Editing a nanobody against methionine–tRNA ligase

An arginine on a loop of methionine–tRNA ligase marks this site, along with nearby lysines and nonpolar side chains. The binder is a 124-residue nanobody. Its structures are computed, and all binding outcomes are judged from those predicted interfaces, with nothing measured.

Target sequence, possibly a single domain of the enzyme: MITYDDFKKLELRVAVIKEASFHPDADKLYVLKIDSGGTEKQLVAGIRQHYLPEELIGKQIIIIDNLEPKAVRGIMSNGMLLAASDEDGLSLICPDKPRKPGSTVK

Starting nanobody: QVQLQESGGGLVQPGGSLRLSCAASGRISSFEEMGWFRQAPGKGREFVASIDWVVGDTDYTDSVKGRFTISRDNAKNTMYLQMNNLKPEDTATYYCARNDYPYSVDRPEDVKHWGQGTQVTVSS

Predicted starting complex, target first:
């Protein structure tokens, strides 16, 4: 069980996918460029086998904006998107209605 | 405590097949990725294959694509590596690997939990 203080450590934000390219060394990964409210960031995300690049450009998503940066298969990822998954597939977590890039999520 | 137990290694002729198993203790969460590494004598551990536990998406190092297939059985909490058309250069100790960060089972220094290893020898 986590506390509300634990939850408050997360900086969840709306971001917009600006670019999506294939990770050169991994069949299941995209390299995404996203706008999280005037700041462009790069994410490496395991959604490649579930979305075409054209489905992603312009799409709003929810990210953890303050996750410690990590090299993923040799490419730096500065945050993480949220997705729901089960044995049948994967679905990105998105705002139900459009919101400004960088909008806080609580 | 997380424990990983490999089995299925052995001696095989070139062109032969082996199936490795890795039984995991404890629940494997949706945040976790599992995979296989191998280590030939005098070399470091190198990535072989990985699988996303829930979705089942896979990745392979180039030298094994088309010959090796990673899979898992969620009910048995077990990962597998089917190795076909084995070559002498596949000779190594094979290690099961588990990490609790997505898409992170690609470098040995990032792996959180290792199995004990199982020897695969492809003898010409």

Numbering is sequential along each chain and follows no antibody scheme. Every edit is in the binder, and each mutant is built from and compared with the reference, the best design so far.

At the start, binder Glu33, Asp59, Asp106 and Asp110 form salt bridges with target Lys28, Arg73 and Lys70. The binder's CDR2 loop also reaches target His50, and framework Phe47 rests against target Arg73.

1. Val55Leu and Ser104Phe. Val55 in CDR2 grazes target His50, Ser85, Asp86 and Gly89, while Ser104 in CDR3 grazes target Lys70. As far as predicted binding goes, the pair is about neutral, and the reference stands. Leu55 settles against target His50, Ser85, Gly89 and Leu90, and Phe104 against Arg73. Both larger side chains fit, but the contacts do not explain why the added packing brings no gain.

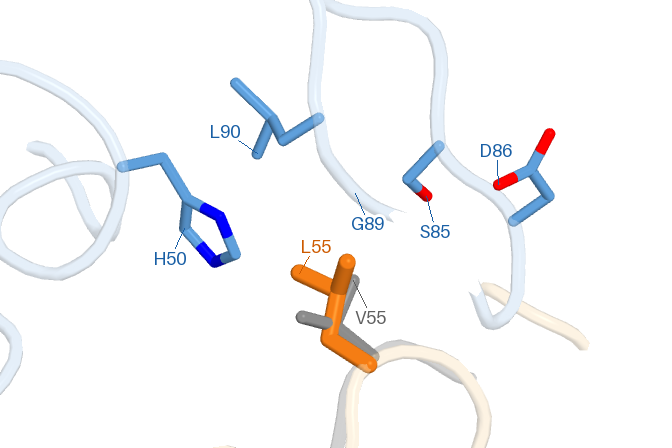
Val55Leu beside target His50, Ser85, Asp86, Gly89 and Leu90, with the old side chain gray, the new one orange and target residues blue. Only one of the repeated predictions is pictured each time, with dashes for its possible hydrogen bonds; a bond that most other predictions lack is treated as absent in the text.

2. Tyr103Gly and Asp106Gln, both in CDR3. Tyr103 lies against target Leu29 and Gly46; Asp106 forms a salt bridge with target Arg73 and hydrogen-bonds to its backbone. Should the binder carry these edits, its predicted affinity falls steeply. The mutant has no reliable placement on the target. Losing the ring, the charge or both could be responsible.

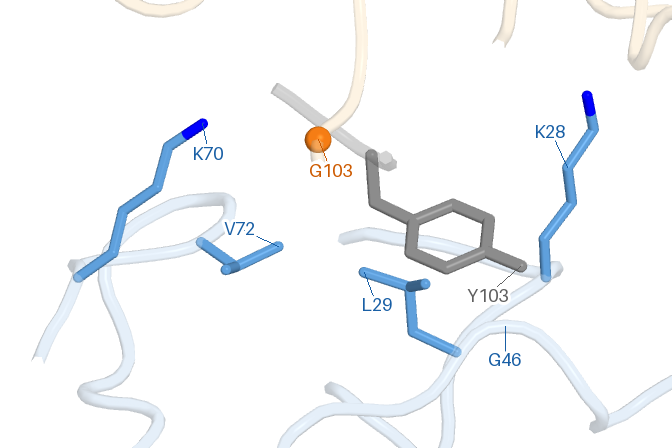
Tyr103Gly with target Lys28, Leu29, Gly46, Lys70 and Val72.

3. Asp59Asn and Tyr103Lys. Asp59 in CDR2 pairs with target Arg73, touches Ala26 and Lys28, and hydrogen-bonds to the backbone of Asp27, close to that residue's negative charge. Tyr103 covers target Leu29 and Gly46. These edits render the modelled binder far less sticky, and its position becomes uncertain. Removing an acid and adding a lysine probably suits this basic surface poorly.

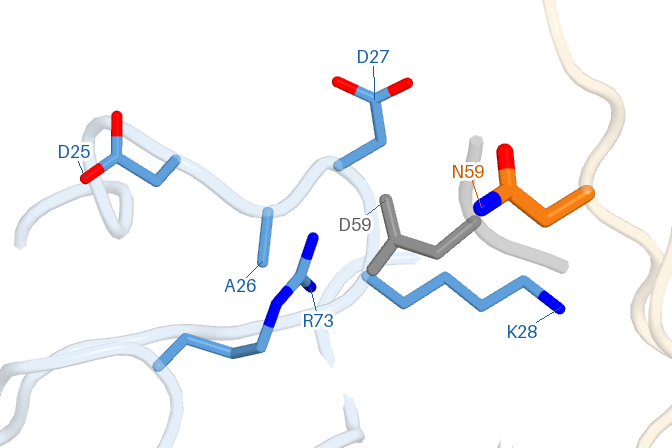
Asp59Asn with target Asp25, Ala26, Asp27, Lys28 and Arg73.

4. Tyr101Asn and Val105Leu, both in CDR3. Tyr101 leans on target Lys70, while Val105 has no lasting partner. For this mutant, the predicted strength of binding persists, and the reference is unchanged. Asn101 lets go of the target, and Leu105 only brushes target Arg73. The Tyr101 contact seems dispensable, unless the leucine offsets its loss.

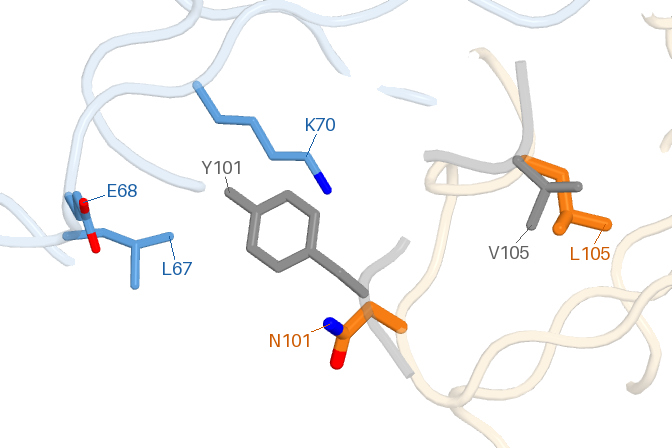
Tyr101Asn and Val105Leu, drawn with target Leu67, Glu68 and Lys70.

5. Tyr103Lys and Asp110Phe. Tyr103 contacts target Leu29 and Gly46, and Asp110 in CDR3 forms a salt bridge with target Lys70. The pair is likely a major setback. No dependable complex emerges. Phenylalanine cannot balance the target's charge, and Lys103 may add repulsion.

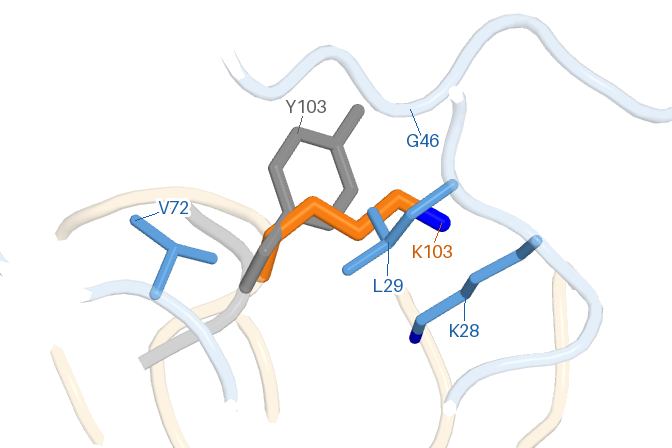
Tyr103Lys, laid onto the reference pose, with target Lys28, Leu29, Gly46 and Val72.

6. Asp57Glu and Ser104Thr. Asp57 in CDR2 fits against target Lys28, Gln49 and His50, hydrogen-bonding to the histidine; Ser104 skims target Lys70. Predicted recognition is plainly poorer than in the reference, and the docking is doubtful. Charge is conserved, so geometry is the suspect: glutamate may overreach, or the branched threonine may disturb CDR3.

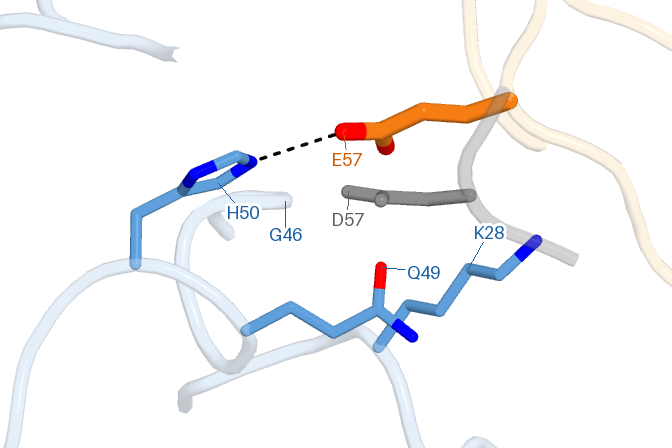
Asp57Glu with target Lys28, Gly46, Gln49 and His50.

7. Asp59Tyr and Asp110Thr. The two aspartates pair with target Arg73 and Lys70, respectively. For predicted binding, these edits are strongly detrimental. The mutant finds no convincing position, plausibly because neither replacement can make a salt bridge.

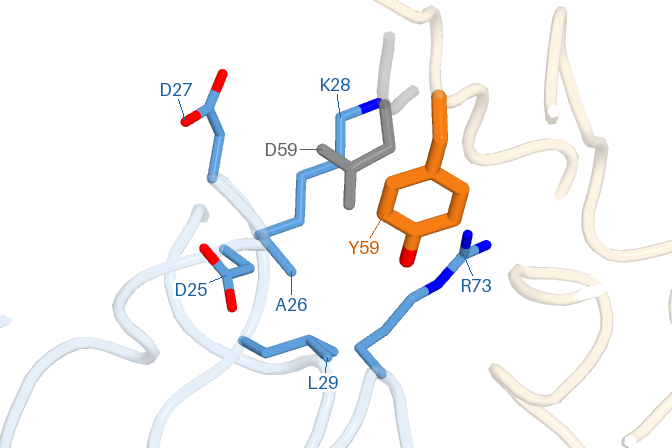
Asp59Tyr with target Asp25, Ala26, Asp27, Lys28, Leu29 and Arg73.

8. Tyr103Lys and Asp106Gln. Tyr103 meets target Leu29 and Gly46, and Asp106 holds target Arg73. With both edits, affinity is expected to drop sharply. The binding mode is again unresolved. Every mutant lacking Tyr103 so far also loses an aspartate, so the tyrosine's own contribution cannot be separated.

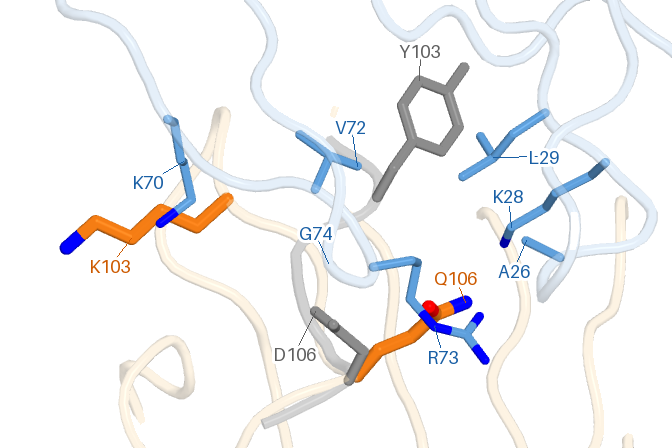
Tyr103Lys and Asp106Gln, laid onto the reference pose, with target Ala26, Lys28, Leu29, Lys70, Val72, Arg73 and Gly74.

9. Glu33Tyr and Asp106Thr. Glu33 in CDR1 forms a salt bridge with target Lys28, as Asp106 does with target Arg73. The edits leave the binder much less sticky in the prediction, with no trustworthy arrangement of the chains. Hydroxyl groups can hydrogen-bond, but are probably weak substitutes for these charges.

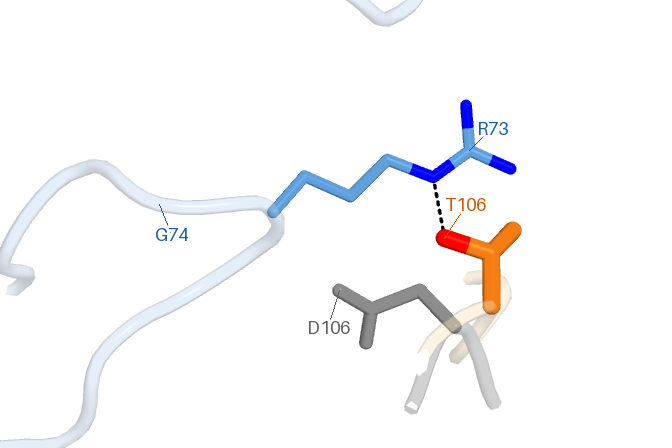
Asp106Thr with target Arg73 and Gly74.

10. Phe31Arg and Val105Tyr. Neither Phe31 in CDR1 nor Val105 touches the target consistently. For this mutant, the predicted strength of binding clearly grows, and it becomes the reference. Arg31 stays out of the interface, while Tyr105 packs against target Lys28, Leu29 and Arg73. Its ring can cover the leucine and the nonpolar stems of the basic residues, making it the likelier cause. Elsewhere, binder Tyr103 trades target Leu29 for Met80, and binder Ser50 loses its hydrogen bond to target Lys28.

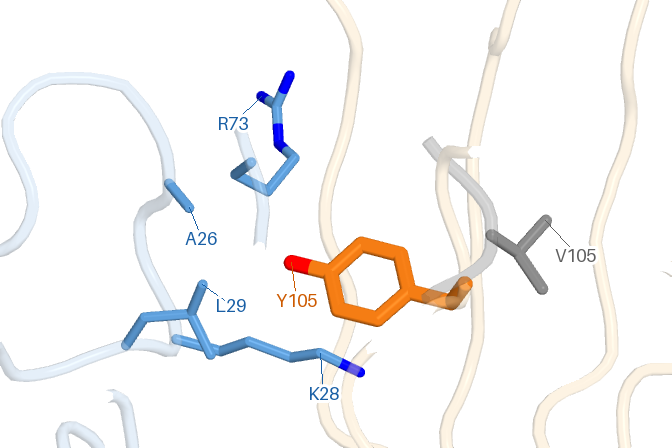
Val105Tyr with target Ala26, Lys28, Leu29 and Arg73.

11. Glu33Leu and Val54Ile. Glu33 pairs with target Lys28, and Val54 in CDR2 rests on target Ser85 and Asp86. The combination is likely a severe setback, and it cannot be placed with confidence. Isoleucine is only slightly larger than valine, so suspicion falls on the missing acid, which the ninth mutant also lacks.

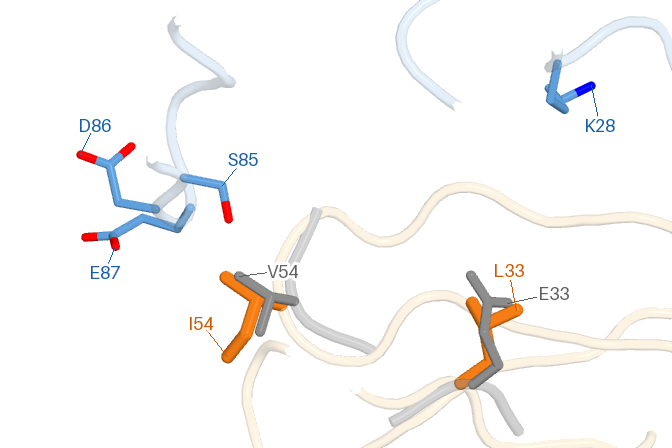
Val54Ile and Glu33Leu with target Lys28, Ser85, Asp86 and Glu87.

12. Val54Ser and Val55Asn. Val54 touches target Ser85 and Asp86, and Val55 touches target His50. Computed recognition is about equal to that of the reference, which stays. Both new side chains hydrogen-bond to target Ser85, and the Ser54 backbone bonds to that of target Glu87. Polar contacts appear to replace nonpolar packing evenly here.

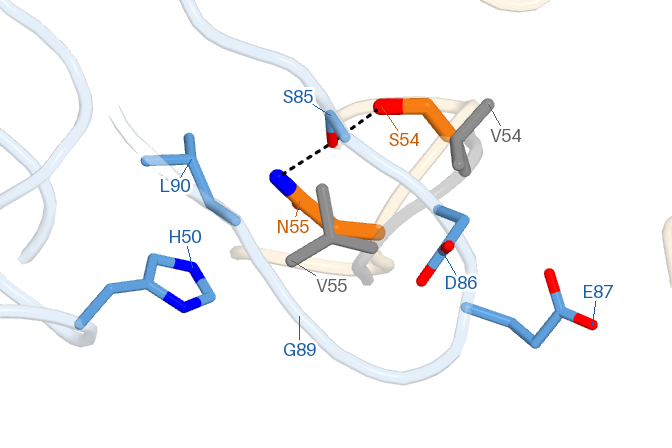
Val55Asn and Val54Ser with target His50, Ser85, Asp86, Glu87, Gly89 and Leu90.

13. Ile28Thr and Arg107Asp. Binder Ile28 in CDR1 has no steady partner, while Arg107 in CDR3 holds its positive charge near target Lys70. Where predicted binding is concerned, the pair is clearly beneficial, and it joins the reference. Thr28 remains unengaged, but Asp107 forms a salt bridge with target Lys70, which binder Ser104 now also packs against. Turning repulsion into attraction is the probable explanation.

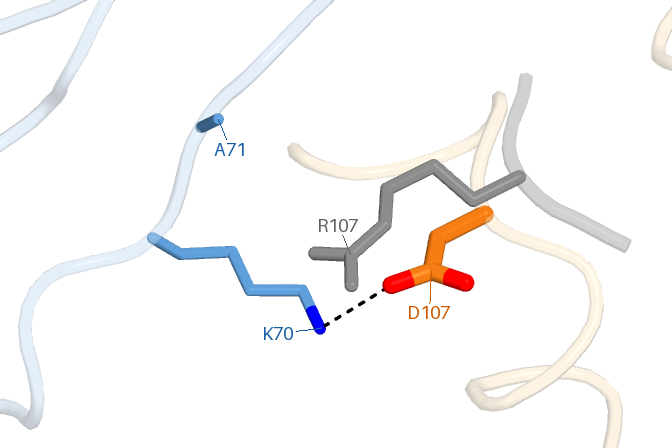
Arg107Asp with target Lys70 and Ala71.

14. Thr28Ile and Tyr105Val. Both restore starting residues; binder Thr28 is off the interface, and Tyr105 covers target Lys28, Leu29 and Arg73. If the binder carries these edits, its predicted affinity falls a long way. Neither restored residue holds the target, and the nanobody shifts. This supports a role for the tyrosine, though two positions change together.

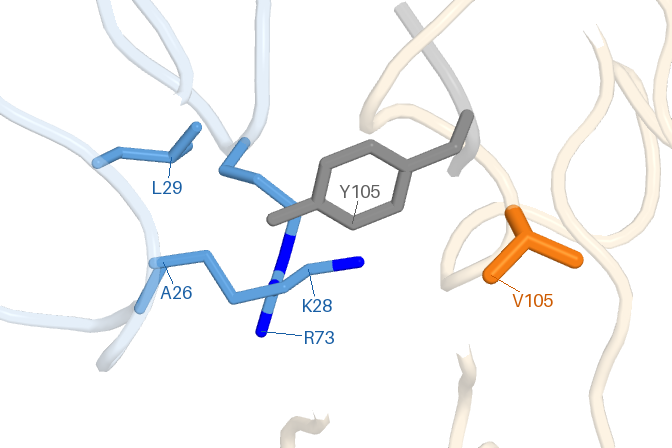
Tyr105Val with target Ala26, Lys28, Leu29 and Arg73.

15. Tyr101Asn and Tyr105Leu. Tyr101 lies on target Lys70, and Tyr105 on target Lys28, Leu29 and Arg73. The edits make the modelled binder far less sticky. Neither replacement keeps a stable contact, and binder Tyr103 loses a hydrogen bond to the backbone of target Gly79. The same two residues are neutral in the fourth mutant, where there is no Tyr105 to lose, which points to that ring.

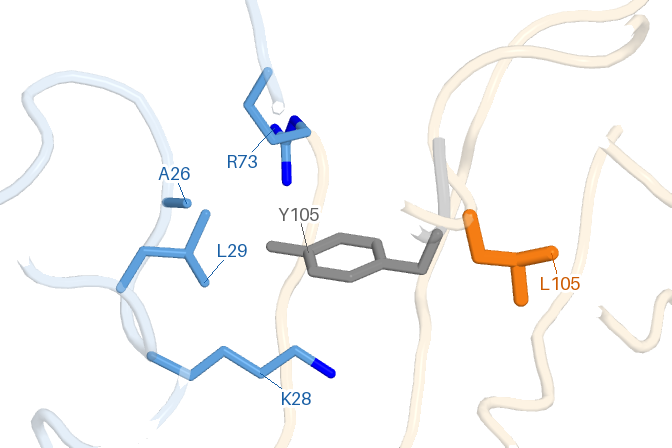
Tyr105Leu with target Ala26, Lys28, Leu29 and Arg73.

16. Val55Asp and Tyr105His. Val55 sits against target His50 and Gly89, and Tyr105 spans target Lys28, Leu29 and Arg73. For this mutant, the expected strength of binding shrinks greatly. Asp55 just reaches target Asp86 and Glu87, and His105 only grazes Arg73. The nanobody moves, breaking the salt bridge from its Glu33 to target Lys28. Repulsion among acids and a ring too small for the patch may both contribute.

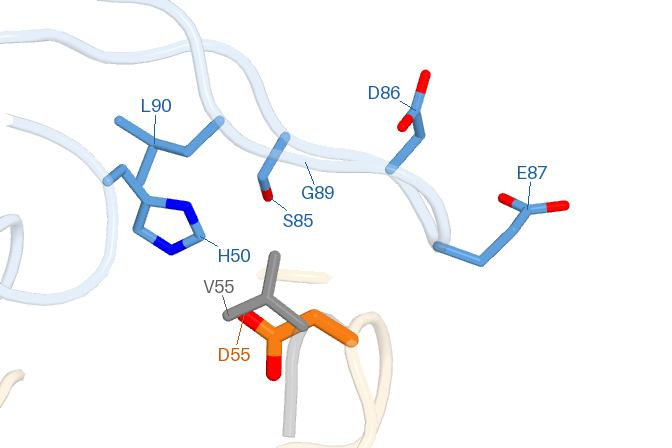
Val55Asp with target His50, Ser85, Asp86, Glu87, Gly89 and Leu90.

The best design is the thirteenth mutant, carrying Ile28Thr, Phe31Arg, Val105Tyr and Arg107Asp. It is predicted to bind far better than the starting nanobody, with moderate confidence in the modelled interface.

Final nanobody: QVQLQESGGGLVQPGGSLRLSCAASGRTSSREEMGWFRQAPGKGREFVASIDWVVGDTDYTDSVKGRFTISRDNAKNTMYLQMNNLKPEDTATYYCARNDYPYSYDDPEDVKHWGQGTQVTVSS

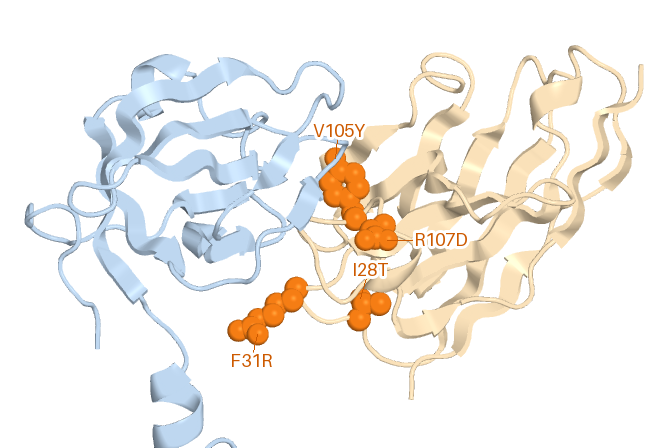
The whole final complex, with the target pale blue, the binder pale orange and side chains that differ from the start as orange spheres.

The predictions favor a binder that meets this target's basic residues with acids: Glu33 for target Lys28, Asp59 and Asp106 for target Arg73, and Asp107 and Asp110 for target Lys70. They also favor two CDR3 tyrosines. Tyr105 covers target Lys28, Leu29 and Arg73, where valine, leucine and histidine make little contact. Tyr103 ends up against target Leu67, Val72, Ser77 and Met80. The short Asp57 appears to suit target His50, while binder positions 54 and 55 accept either valines or small, uncharged polar residues.

The predictions argue against neutralizing those acids, placing positive charge at binder positions 103 or 107, or bringing an acid toward target Asp86 and Glu87. Since every mutant carries paired edits, each preference for a single position remains an inference.